Interviewer: The target is a SnoaL-like domain-containing protein from Actinomycetes: MYHAIIRARVRSLWRRIGTGDYRAAVATAAPDLRFRFAGDTPLGAELVGRDGFEEWFRALYQRFPGIRLTAREVLVRGWPWRTTVVVRLDVAATLADGTPYRNEAVQWITLRWGRMTADEVLEDTKALDEACRRQDAAVAAATA

The starting nanobody is: EVQLVESGGGLVQAGGSLRLSCVASGITIEDDYMAWYRQPPGNERDWVATISKYFIRYADSVKGRFTVSRDNAKNTLYLQMNSLEPEDTATYYCWDNANLIWGQGTLVTVSS

Predicted starting complex, target first:
């Protein structure tokens, strides 16, 4: 019962985020959320706090307008006082130069009493870095 | 008109230091998610460092040698570059994510 409820809520959250409503993710964050986005890339992050998490998400959508994030699989373990959630995500965008970007990510979440206290994301960092370079270059050319 | 103007580039010997400036006009950059990039001759632009209101991050190749900062009173973003190596030779650009604009670039040449 509990795990199925959490899976359903996580899938519902990702459907909202997938339409650009990233504030829904911020609403689940604890004030002391530890957030890490892995990689030696422009989107890499390691921070504490809800406000920095919101800023990171805003920057993501500003860099990649129309980016789609789709939850493919959600695994849930534990109890309400400490729940582990693992999400497999598909990532897709059309870059400003018209070319496609695709990636796969794994999100490792800790929930405590319904609030996200930790969020760690791993993905193909080479693909991300190349996409960031192409996107930033295309935006620079368009604004010149 | 909104623009970012980099300065402070030049020729420096390996092991030396430079401080780059990025002055914004037409916008206020306080708290903006901003970054430094560099473009080595004949190569693509590489990310160097990010600064936001909440965190600072550096590319592994510059960590420990470069420091990003900003002076809100002067509406200026800085990049302090220490222990420079010939591989750091590039045109350096600042980027403001909130306004989606680049500066014109400033050339840094590090001689051996």
């Amino acid at each position: 019962m509990y795990h199925a409820i959490i899976r359903a809520r996580v899938r519902s959250l990702w459907r909202r985020i997938g339409t650009g409503d990233y504030r829904a993710a911020v609403a689940t964050a604890a004030p002391d959320l530890r957030f890490r986005f892995a990689g030696d890339t422009p989107l890499g992050a390691e921070l504490v706090g809800r406000d920095g998490f919101e800023e990171w998400f805003r920057a993501l959508y500003q860099r990649f307008p129309g980016i789609r994030l789709t939850a493919r699989e959600v695994l849930v373990r534990g109890w309400p006082w400490r729940t582990t959630v693992v999400v497999r995500l598909d990532v897709a965008a059309t870059l400003a130069d018209g070319t496609p970007y695709r990636n796969e990510a794994v999100q490792w979440i800790t929930l405590r009493w319904g609030r996200m206290t930790a969020d760690e994301v791993l993905e193909d960092t080479k693909a991300l870095d190349e996409a960031c370079r192409r996107q930033d270059a295309a935006v620079a050319a368009a604004t010149a | 008109e909104v623009q970012l103007v980099e300065s402070g580039g030049g020729l420096v010997q390996a092991g030396g230091s430079l401080r780059l400036s990025c002055v914004a006009s037409g916008i206020t950059i306080e708290d903006d998610y901003m970054a430094w990039y560099r473009q080595p001759p004949g190569n693509e632009r590489d990310w160097v460092a990010t600064i936001s209101k909440y965190f600072i991050r550096y590319a592994d190749s510059v960590k420990g040698r470069f420091t990003v900062s900003r002076d809100n009173a002067k509406n200026t973003l800085y990049l302090q570059m220490n222990s420079l190596e010939p591989e750091d030779t590039a045109t350096y650009y600042c980027w403001d994510n909130a306004n989606l604009i680049w500066g014109q670039g400033t050339l840094v040449t590090v001689s051996s």

Designer: Every structure and binding effect we discuss is a computational prediction, not a measurement.

Interviewer: Numbering each chain sequentially, the first edit is Thr50Leu in the binder's CDR2. Thr50 grazes target Pro42. Is the variant stronger or weaker?

Designer: Predicted to be much weaker than the starting design, which remains the parent. No reliable pose emerges, but leucine may be too bulky beside this target loop.

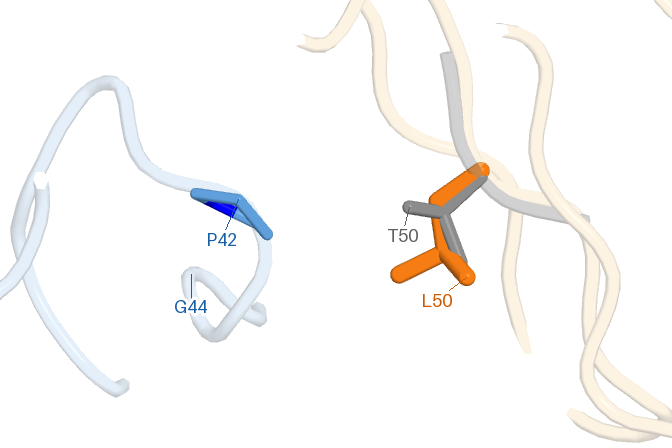
Thr50Leu overlaid on the parent's pose near target Pro42 and Gly44, with the old side chain gray, the new one orange and target residues blue. Throughout, dashed lines are the polar contacts of just the one model drawn; the text follows the consensus of the predictions, so the two can differ.

Interviewer: Tyr54, also in CDR2, rests against Asp51, Gly52 and Glu55 on a target helix. Is Tyr54Trp good or bad for binding?

Designer: Very bad, by prediction, with no dependable pose. Glycine leaves a flat patch that may suit tyrosine but not a larger ring system.

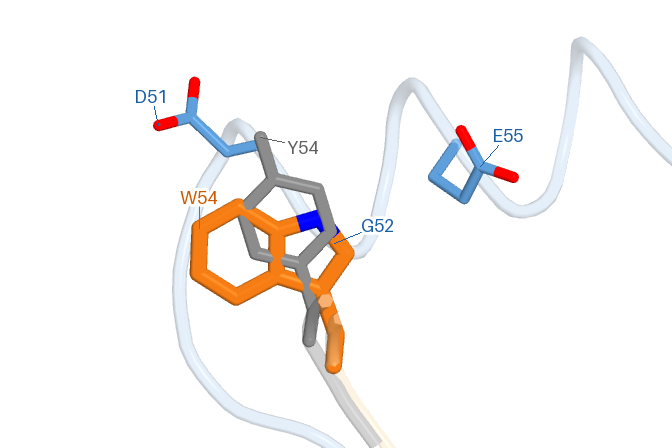
Tyr54Trp beside target Asp51, Gly52 and Glu55.

Interviewer: Its neighbor Lys53 hydrogen-bonds through its backbone to target Glu55. Does Lys53Ile make a stronger binder?

Designer: No, it is predicted to be weaker, and its placement is uncertain. Isoleucine has the same backbone groups, so the loss may instead involve removing a positive charge near an acidic patch.

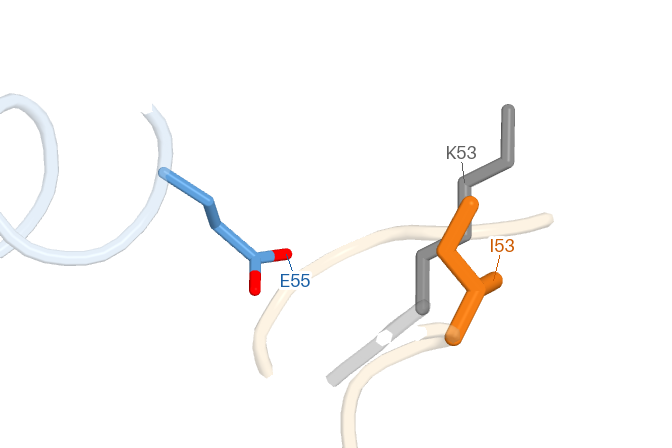
Lys53Ile beside target Glu55.

Interviewer: In CDR3, Asn97 hydrogen-bonds to target Gln62. Is binding preserved with Asn97Glu?

Designer: No, predicted binding drops sharply and the pose is unresolved. Glutamate is longer, charged and unable to donate a side-chain hydrogen bond, any of which could matter.

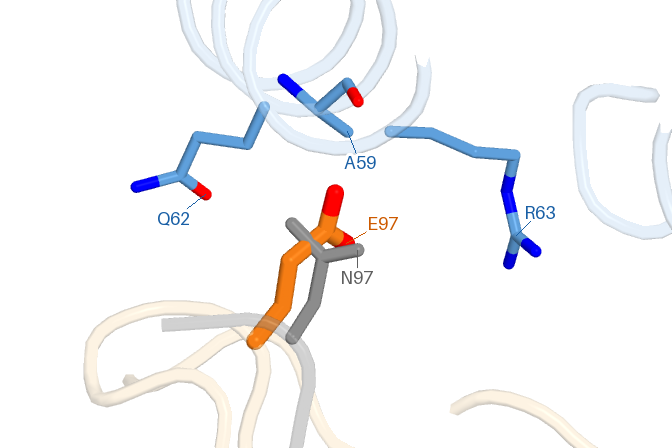
Asn97Glu near target Ala59, Gln62 and Arg63.

Interviewer: The next step combines Phe55Arg, Asn97Val and Leu100Tyr. Phe55 in CDR2 lies against Ala45 and Leu47 on a target strand, Asn97 bonds to Gln62, and Leu100 in CDR3 brushes target Gln62, Val139 and Thr143. Stronger or weaker?

Designer: Far weaker in the prediction, without a credible pose. Putting charge on a hydrophobic patch and removing a polar partner are both plausible costs, but the edits can't be separated.

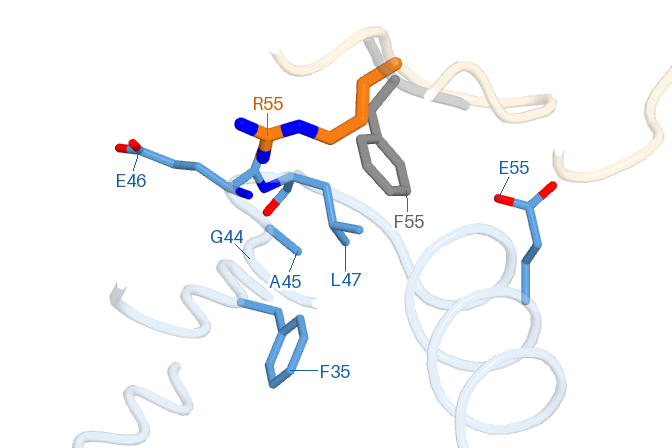
Phe55Arg overlaid on the parent's pose near target Ala45, Leu47 and Glu55.

Interviewer: Tyr33 in CDR1 leans on target Glu55 and Ala59. Is Tyr33Thr good or bad?

Designer: Predicted to be very bad. There is no trustworthy pose, though threonine is probably too short to cover the helix as the ring does.

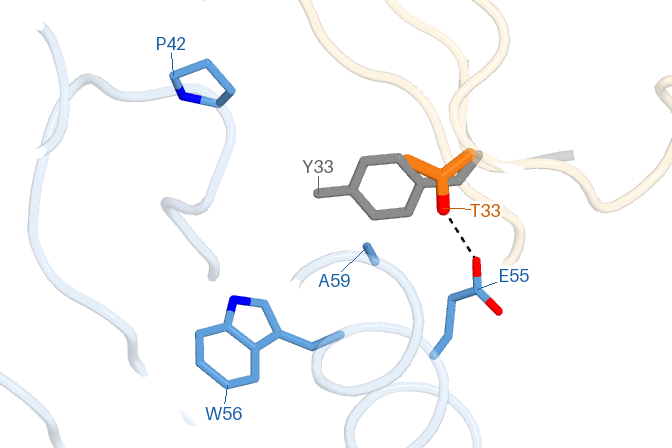
Tyr33Thr near target Pro42, Glu55, Trp56 and Ala59.

Interviewer: Ser52 in CDR2 hydrogen-bonds to target Glu55. Is the Ser52Asp variant stronger?

Designer: No, it is expected to be much weaker, and it finds no clear pose. Swapping a hydrogen-bond donor for a carboxylate likely turns attraction to Glu55 into repulsion.

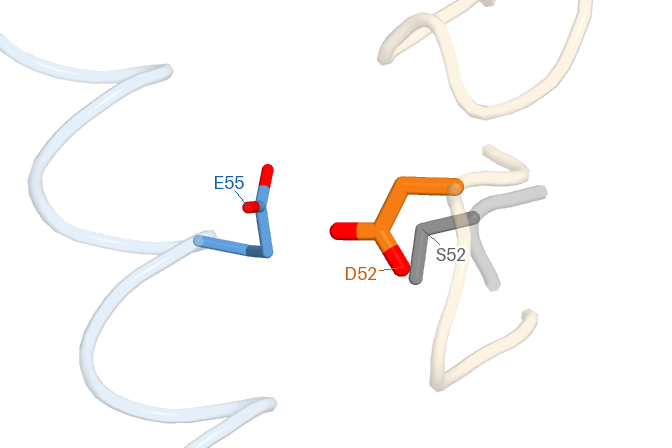
Ser52Asp beside target Glu55.

Interviewer: Back to Tyr54, over target Asp51, Gly52 and Glu55. Does Tyr54Ile preserve binding?

Designer: No, computed binding falls steeply, with no settled pose. A branched hydrophobic side chain seems a poor substitute for a flat ring.

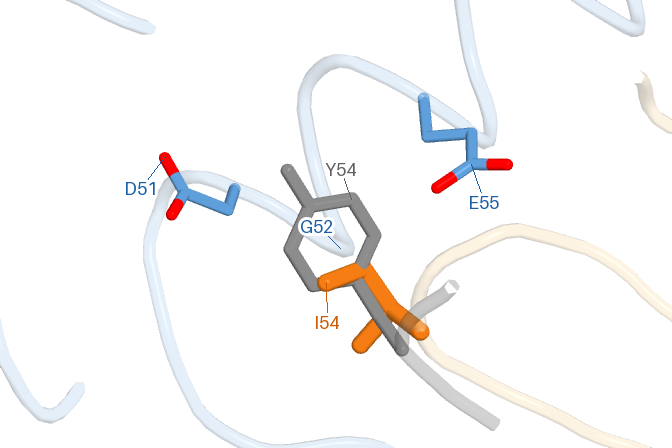
Tyr54Ile beside target Asp51, Gly52 and Glu55.

Interviewer: And Tyr54Val, at that same patch: stronger or weaker?

Designer: Predicted weaker, again without a firm pose. Valine probably covers too little of the helix. Why it suffers less than isoleucine is unclear.

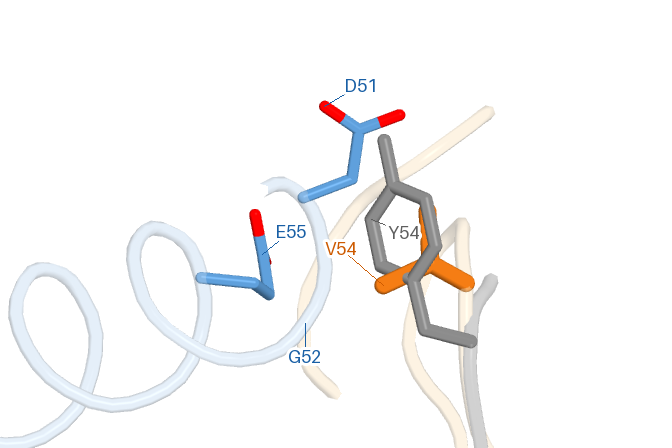
Tyr54Val beside target Asp51, Gly52 and Glu55.

Interviewer: Two of Tyr54's partners are acidic. Is Tyr54Arg good or bad?

Designer: Bad, according to the prediction, and the pose is uncertain. Complementary charge apparently cannot make up for tyrosine's fit.

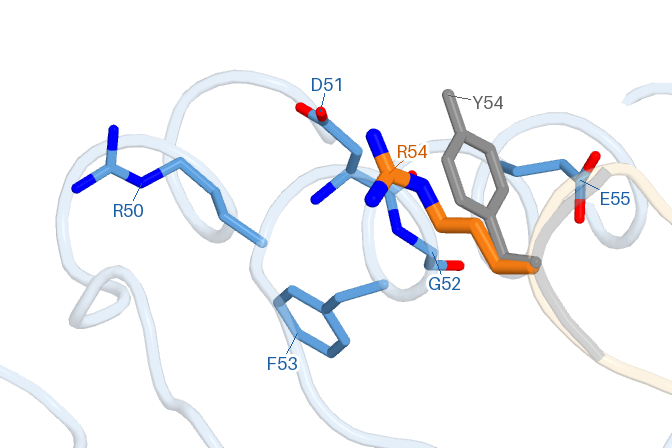
Tyr54Arg overlaid on the parent's pose near target Asp51, Gly52 and Glu55.

Interviewer: Now Tyr33Phe, Tyr58Leu and Asn97Ser together. Tyr33 contacts target Glu55 and Ala59, Tyr58 in CDR2 skims target Asp40, and Asn97 bonds to Gln62. Is this stronger?

Designer: No, it is predicted to be about equivalent, so the parent stays. Each new residue keeps its predecessor's contacts, though binder Arg57 loses a hydrogen bond to target Gly44's backbone. This suggests that the ring matters more than the hydroxyl at 33, and that another small polar residue can serve at 97.

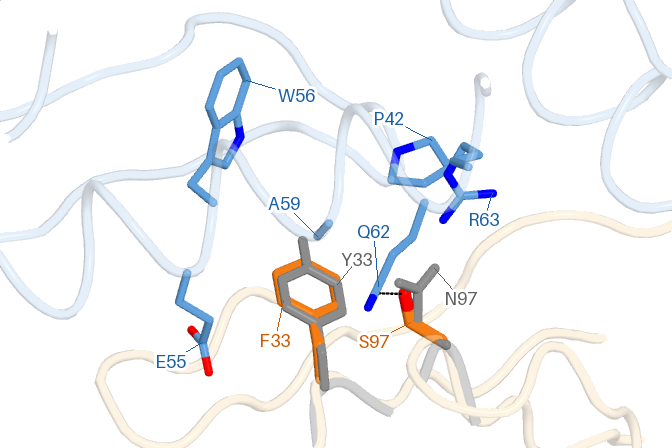
Tyr33Phe and Asn97Ser with target residues including Glu55, Ala59 and Gln62.

Interviewer: Take Tyr54Gly, Phe55Leu and Leu100Asn. Tyr54 covers the helix around target Gly52, Phe55 meets target Ala45 and Leu47, and Leu100 makes only glancing contacts. Is binding preserved?

Designer: No, it is greatly reduced in the prediction, with no convincing pose. Losing two adjacent rings probably removes much of the packing, although no single edit can be blamed.

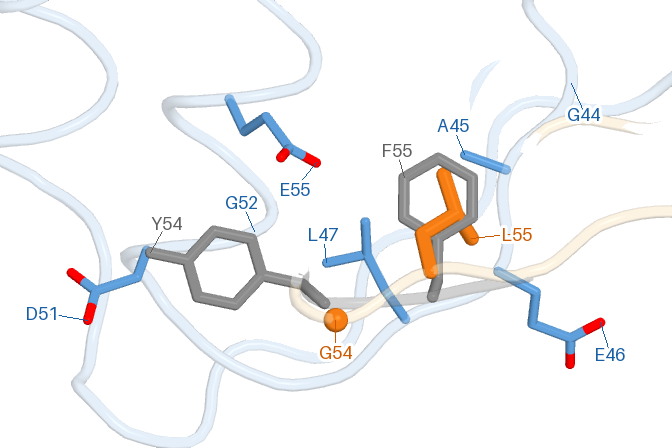
Phe55Leu and Tyr54Gly overlaid on the parent's pose near target Ala45, Leu47, Gly52 and Glu55.

Interviewer: Thr50Arg returns to the residue grazing target Pro42. Stronger or weaker?

Designer: Predicted to be far weaker, with no reliable pose. Both larger replacements fare badly, so a lightly contacting residue may still sit in a tight space.

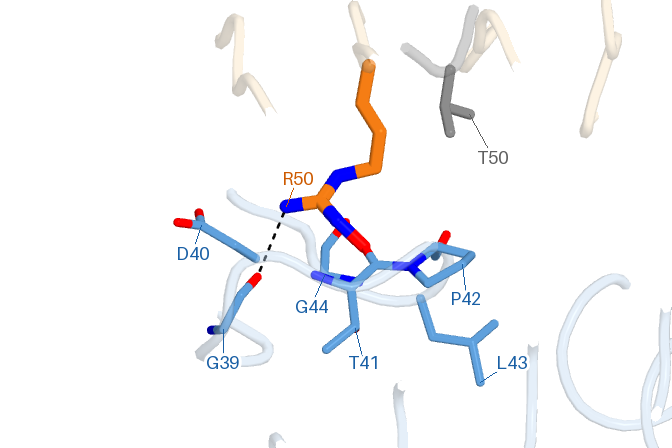
Thr50Arg beside the target loop from Gly39 to Gly44.

Interviewer: Ala98 in CDR3 only just reaches target Gln62. Is Ala98Phe good or bad?

Designer: Good, by prediction, and this variant becomes the parent. Phe98 lies against target Glu55, Arg58 and Ala59, probably covering helix surface that alanine leaves bare. The gain comes despite losing binder Lys53's backbone bond to Glu55.

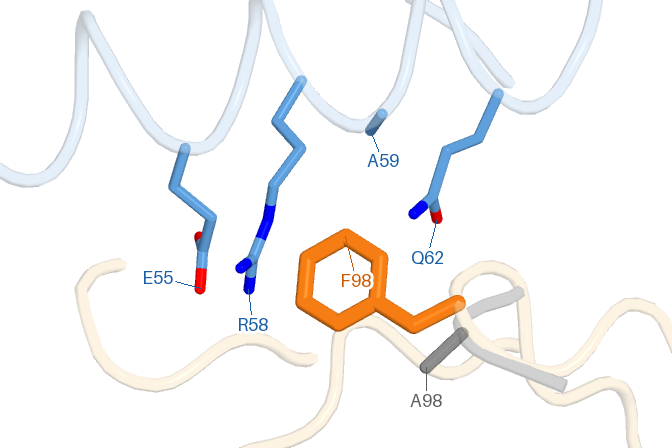
Ala98Phe beside target Glu55, Arg58, Ala59 and Gln62.

Interviewer: On that parent come Arg57Lys, Tyr58His and Leu100Tyr. Arg57 in CDR2 bonds to the backbone of target Gly39, Thr41 and Gly44 and rests on Gly44 and Ala45. Tyr58 skims target Asp40, while Leu100 brushes Gln62 and Val139. Is the variant stronger?

Designer: Yes, predicted to be much stronger, and all three edits carry forward. Lys57 keeps the Gly44 packing without arginine's hydrogen bonds, His58 still skims Asp40, and Tyr100 settles against Val139. Binder Phe98 also gains a backbone bond to Gln62. A better-seated CDR3 might contribute, but the contacts don't fully explain so large a gain, and no edit is isolated.

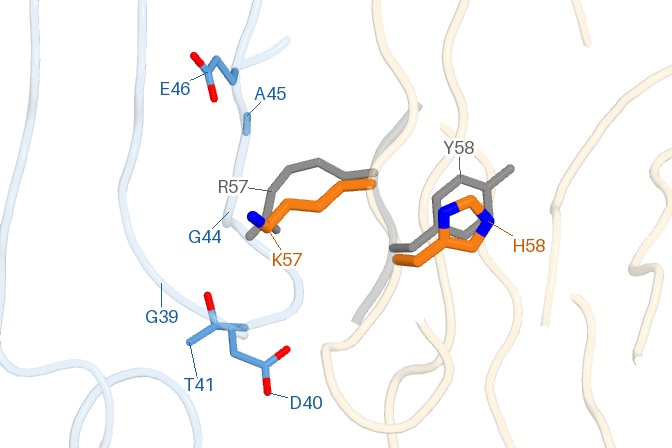
Arg57Lys and Tyr58His near target Gly39, Asp40, Thr41 and Gly44.

Interviewer: Asn99 in CDR3 has no consistent target contact. Is binding preserved with Asn99Arg?

Designer: Preserved and improved, the prediction says, making this the new parent. Arg99 has no consistent contact either. Elsewhere, binder Tyr37 and Trp95 gain packing on target Asp136 and Val139, respectively, and Asn97 gains a backbone bond to Gln62. Binder Arg45 loses its backbone bond to target Arg133, Trp47 its packing on Asp40, and Asn97 its packing on Ala59. The effect looks indirect, and its cause is unclear.

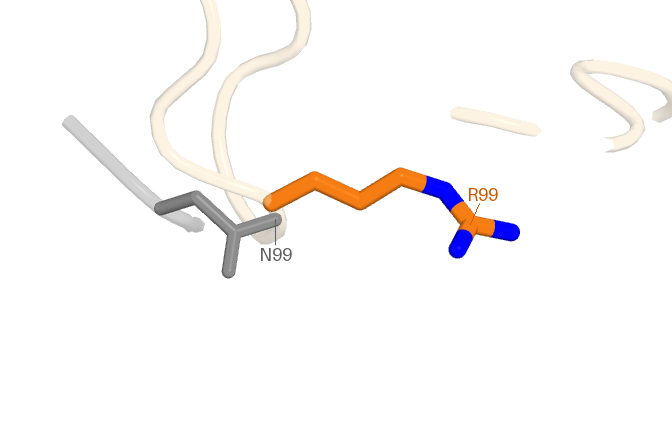
Asn99Arg, with no target residue close enough to be drawn.

Interviewer: Phe55 still lies against target Ala45 and Leu47. Is Phe55Trp stronger or weaker?

Designer: Predicted weaker, so the parent stays. Tryptophan keeps those contacts and adds target Glu55 and Trp56, while binder Tyr33 gains a bond to target Pro42's backbone. However, Tyr33 loses its packing on Glu55, Phe98 its packing on Ala59, and Asn97 its backbone bond to Gln62. The larger ring probably pushes the other loops out of position.

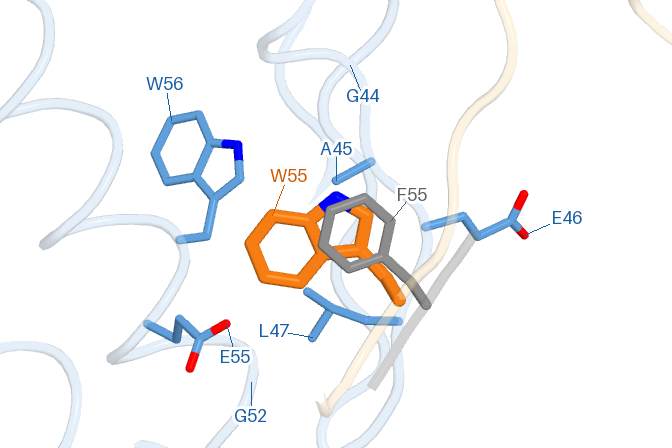
Phe55Trp near target Ala45, Leu47, Glu55 and Trp56.

Interviewer: Tyr54 still covers target Asp51, Gly52 and Glu55. Is Tyr54Gln good or bad?

Designer: Very bad in the prediction, with no dependable pose. A flexible polar side chain presumably lacks tyrosine's close fit, like every other replacement here.

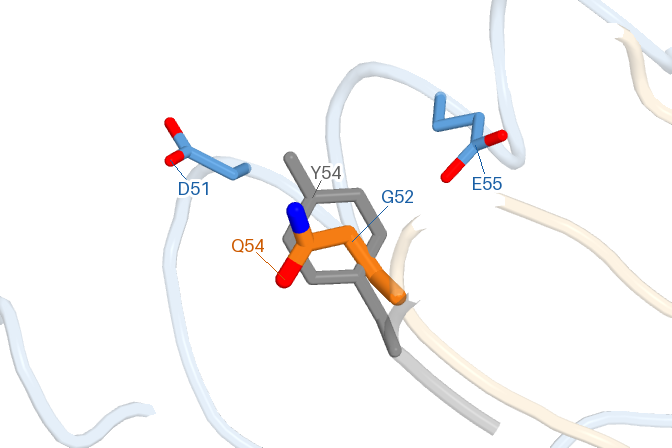
Tyr54Gln beside target Asp51, Gly52 and Glu55.

Interviewer: Which design comes out best overall?

Designer: The one carrying Arg57Lys, Tyr58His, Ala98Phe, Asn99Arg and Leu100Tyr. It is predicted to bind far better than the start, with a confidently modelled interface: EVQLVESGGGLVQAGGSLRLSCVASGITIEDDYMAWYRQPPGNERDWVATISKYFIKHADSVKGRFTVSRDNAKNTLYLQMNSLEPEDTATYYCWDNFRYIWGQGTLVTVSS

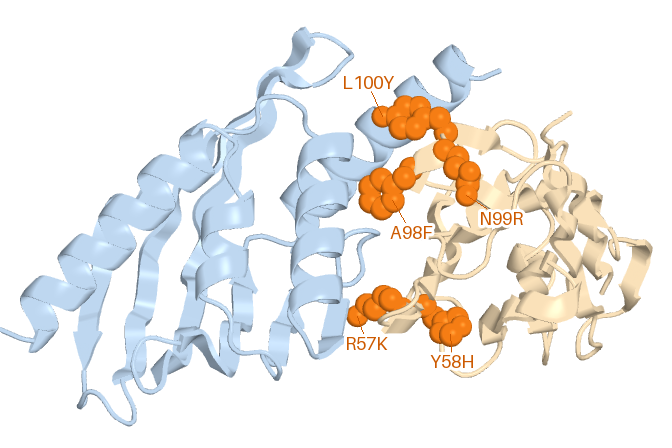
The final complex, with the target pale blue, the binder pale orange and side chains that differ from the start as orange spheres.

Interviewer: What does this target want from a binder?

Designer: The predictions favor aromatic rings at binder positions 33, 54 and 98, lying along the target helix from Asp51 to Gln62, with tyrosine specifically at 54. Phenylalanine at 55 suits the strand's Ala45 and Leu47. Small polar side chains at 52 and 97 supply hydrogen bonds to target Glu55 and Gln62. Lys57, His58 and Tyr100 are favored as a set, and Arg99 without direct contact.

In the final model, binder Trp47, Lys57 and Asp60 hold the target loop from Gly39 to Gly44, with Lys57 bonding to Gly39's backbone. Binder Tyr37 bonds to target Arg63 and Asp136, Asp46 forms a salt bridge with Arg133, and Arg45, Trp95 and Trp102 meet Ala140, Val139 and Thr143, respectively. Apart from position 57, these go untested by edits.

The predictions argue against bulk at 50, acids at 52 or 97, isoleucine at 53, losing the ring at 33, replacing Tyr54, and enlarging Phe55 to tryptophan.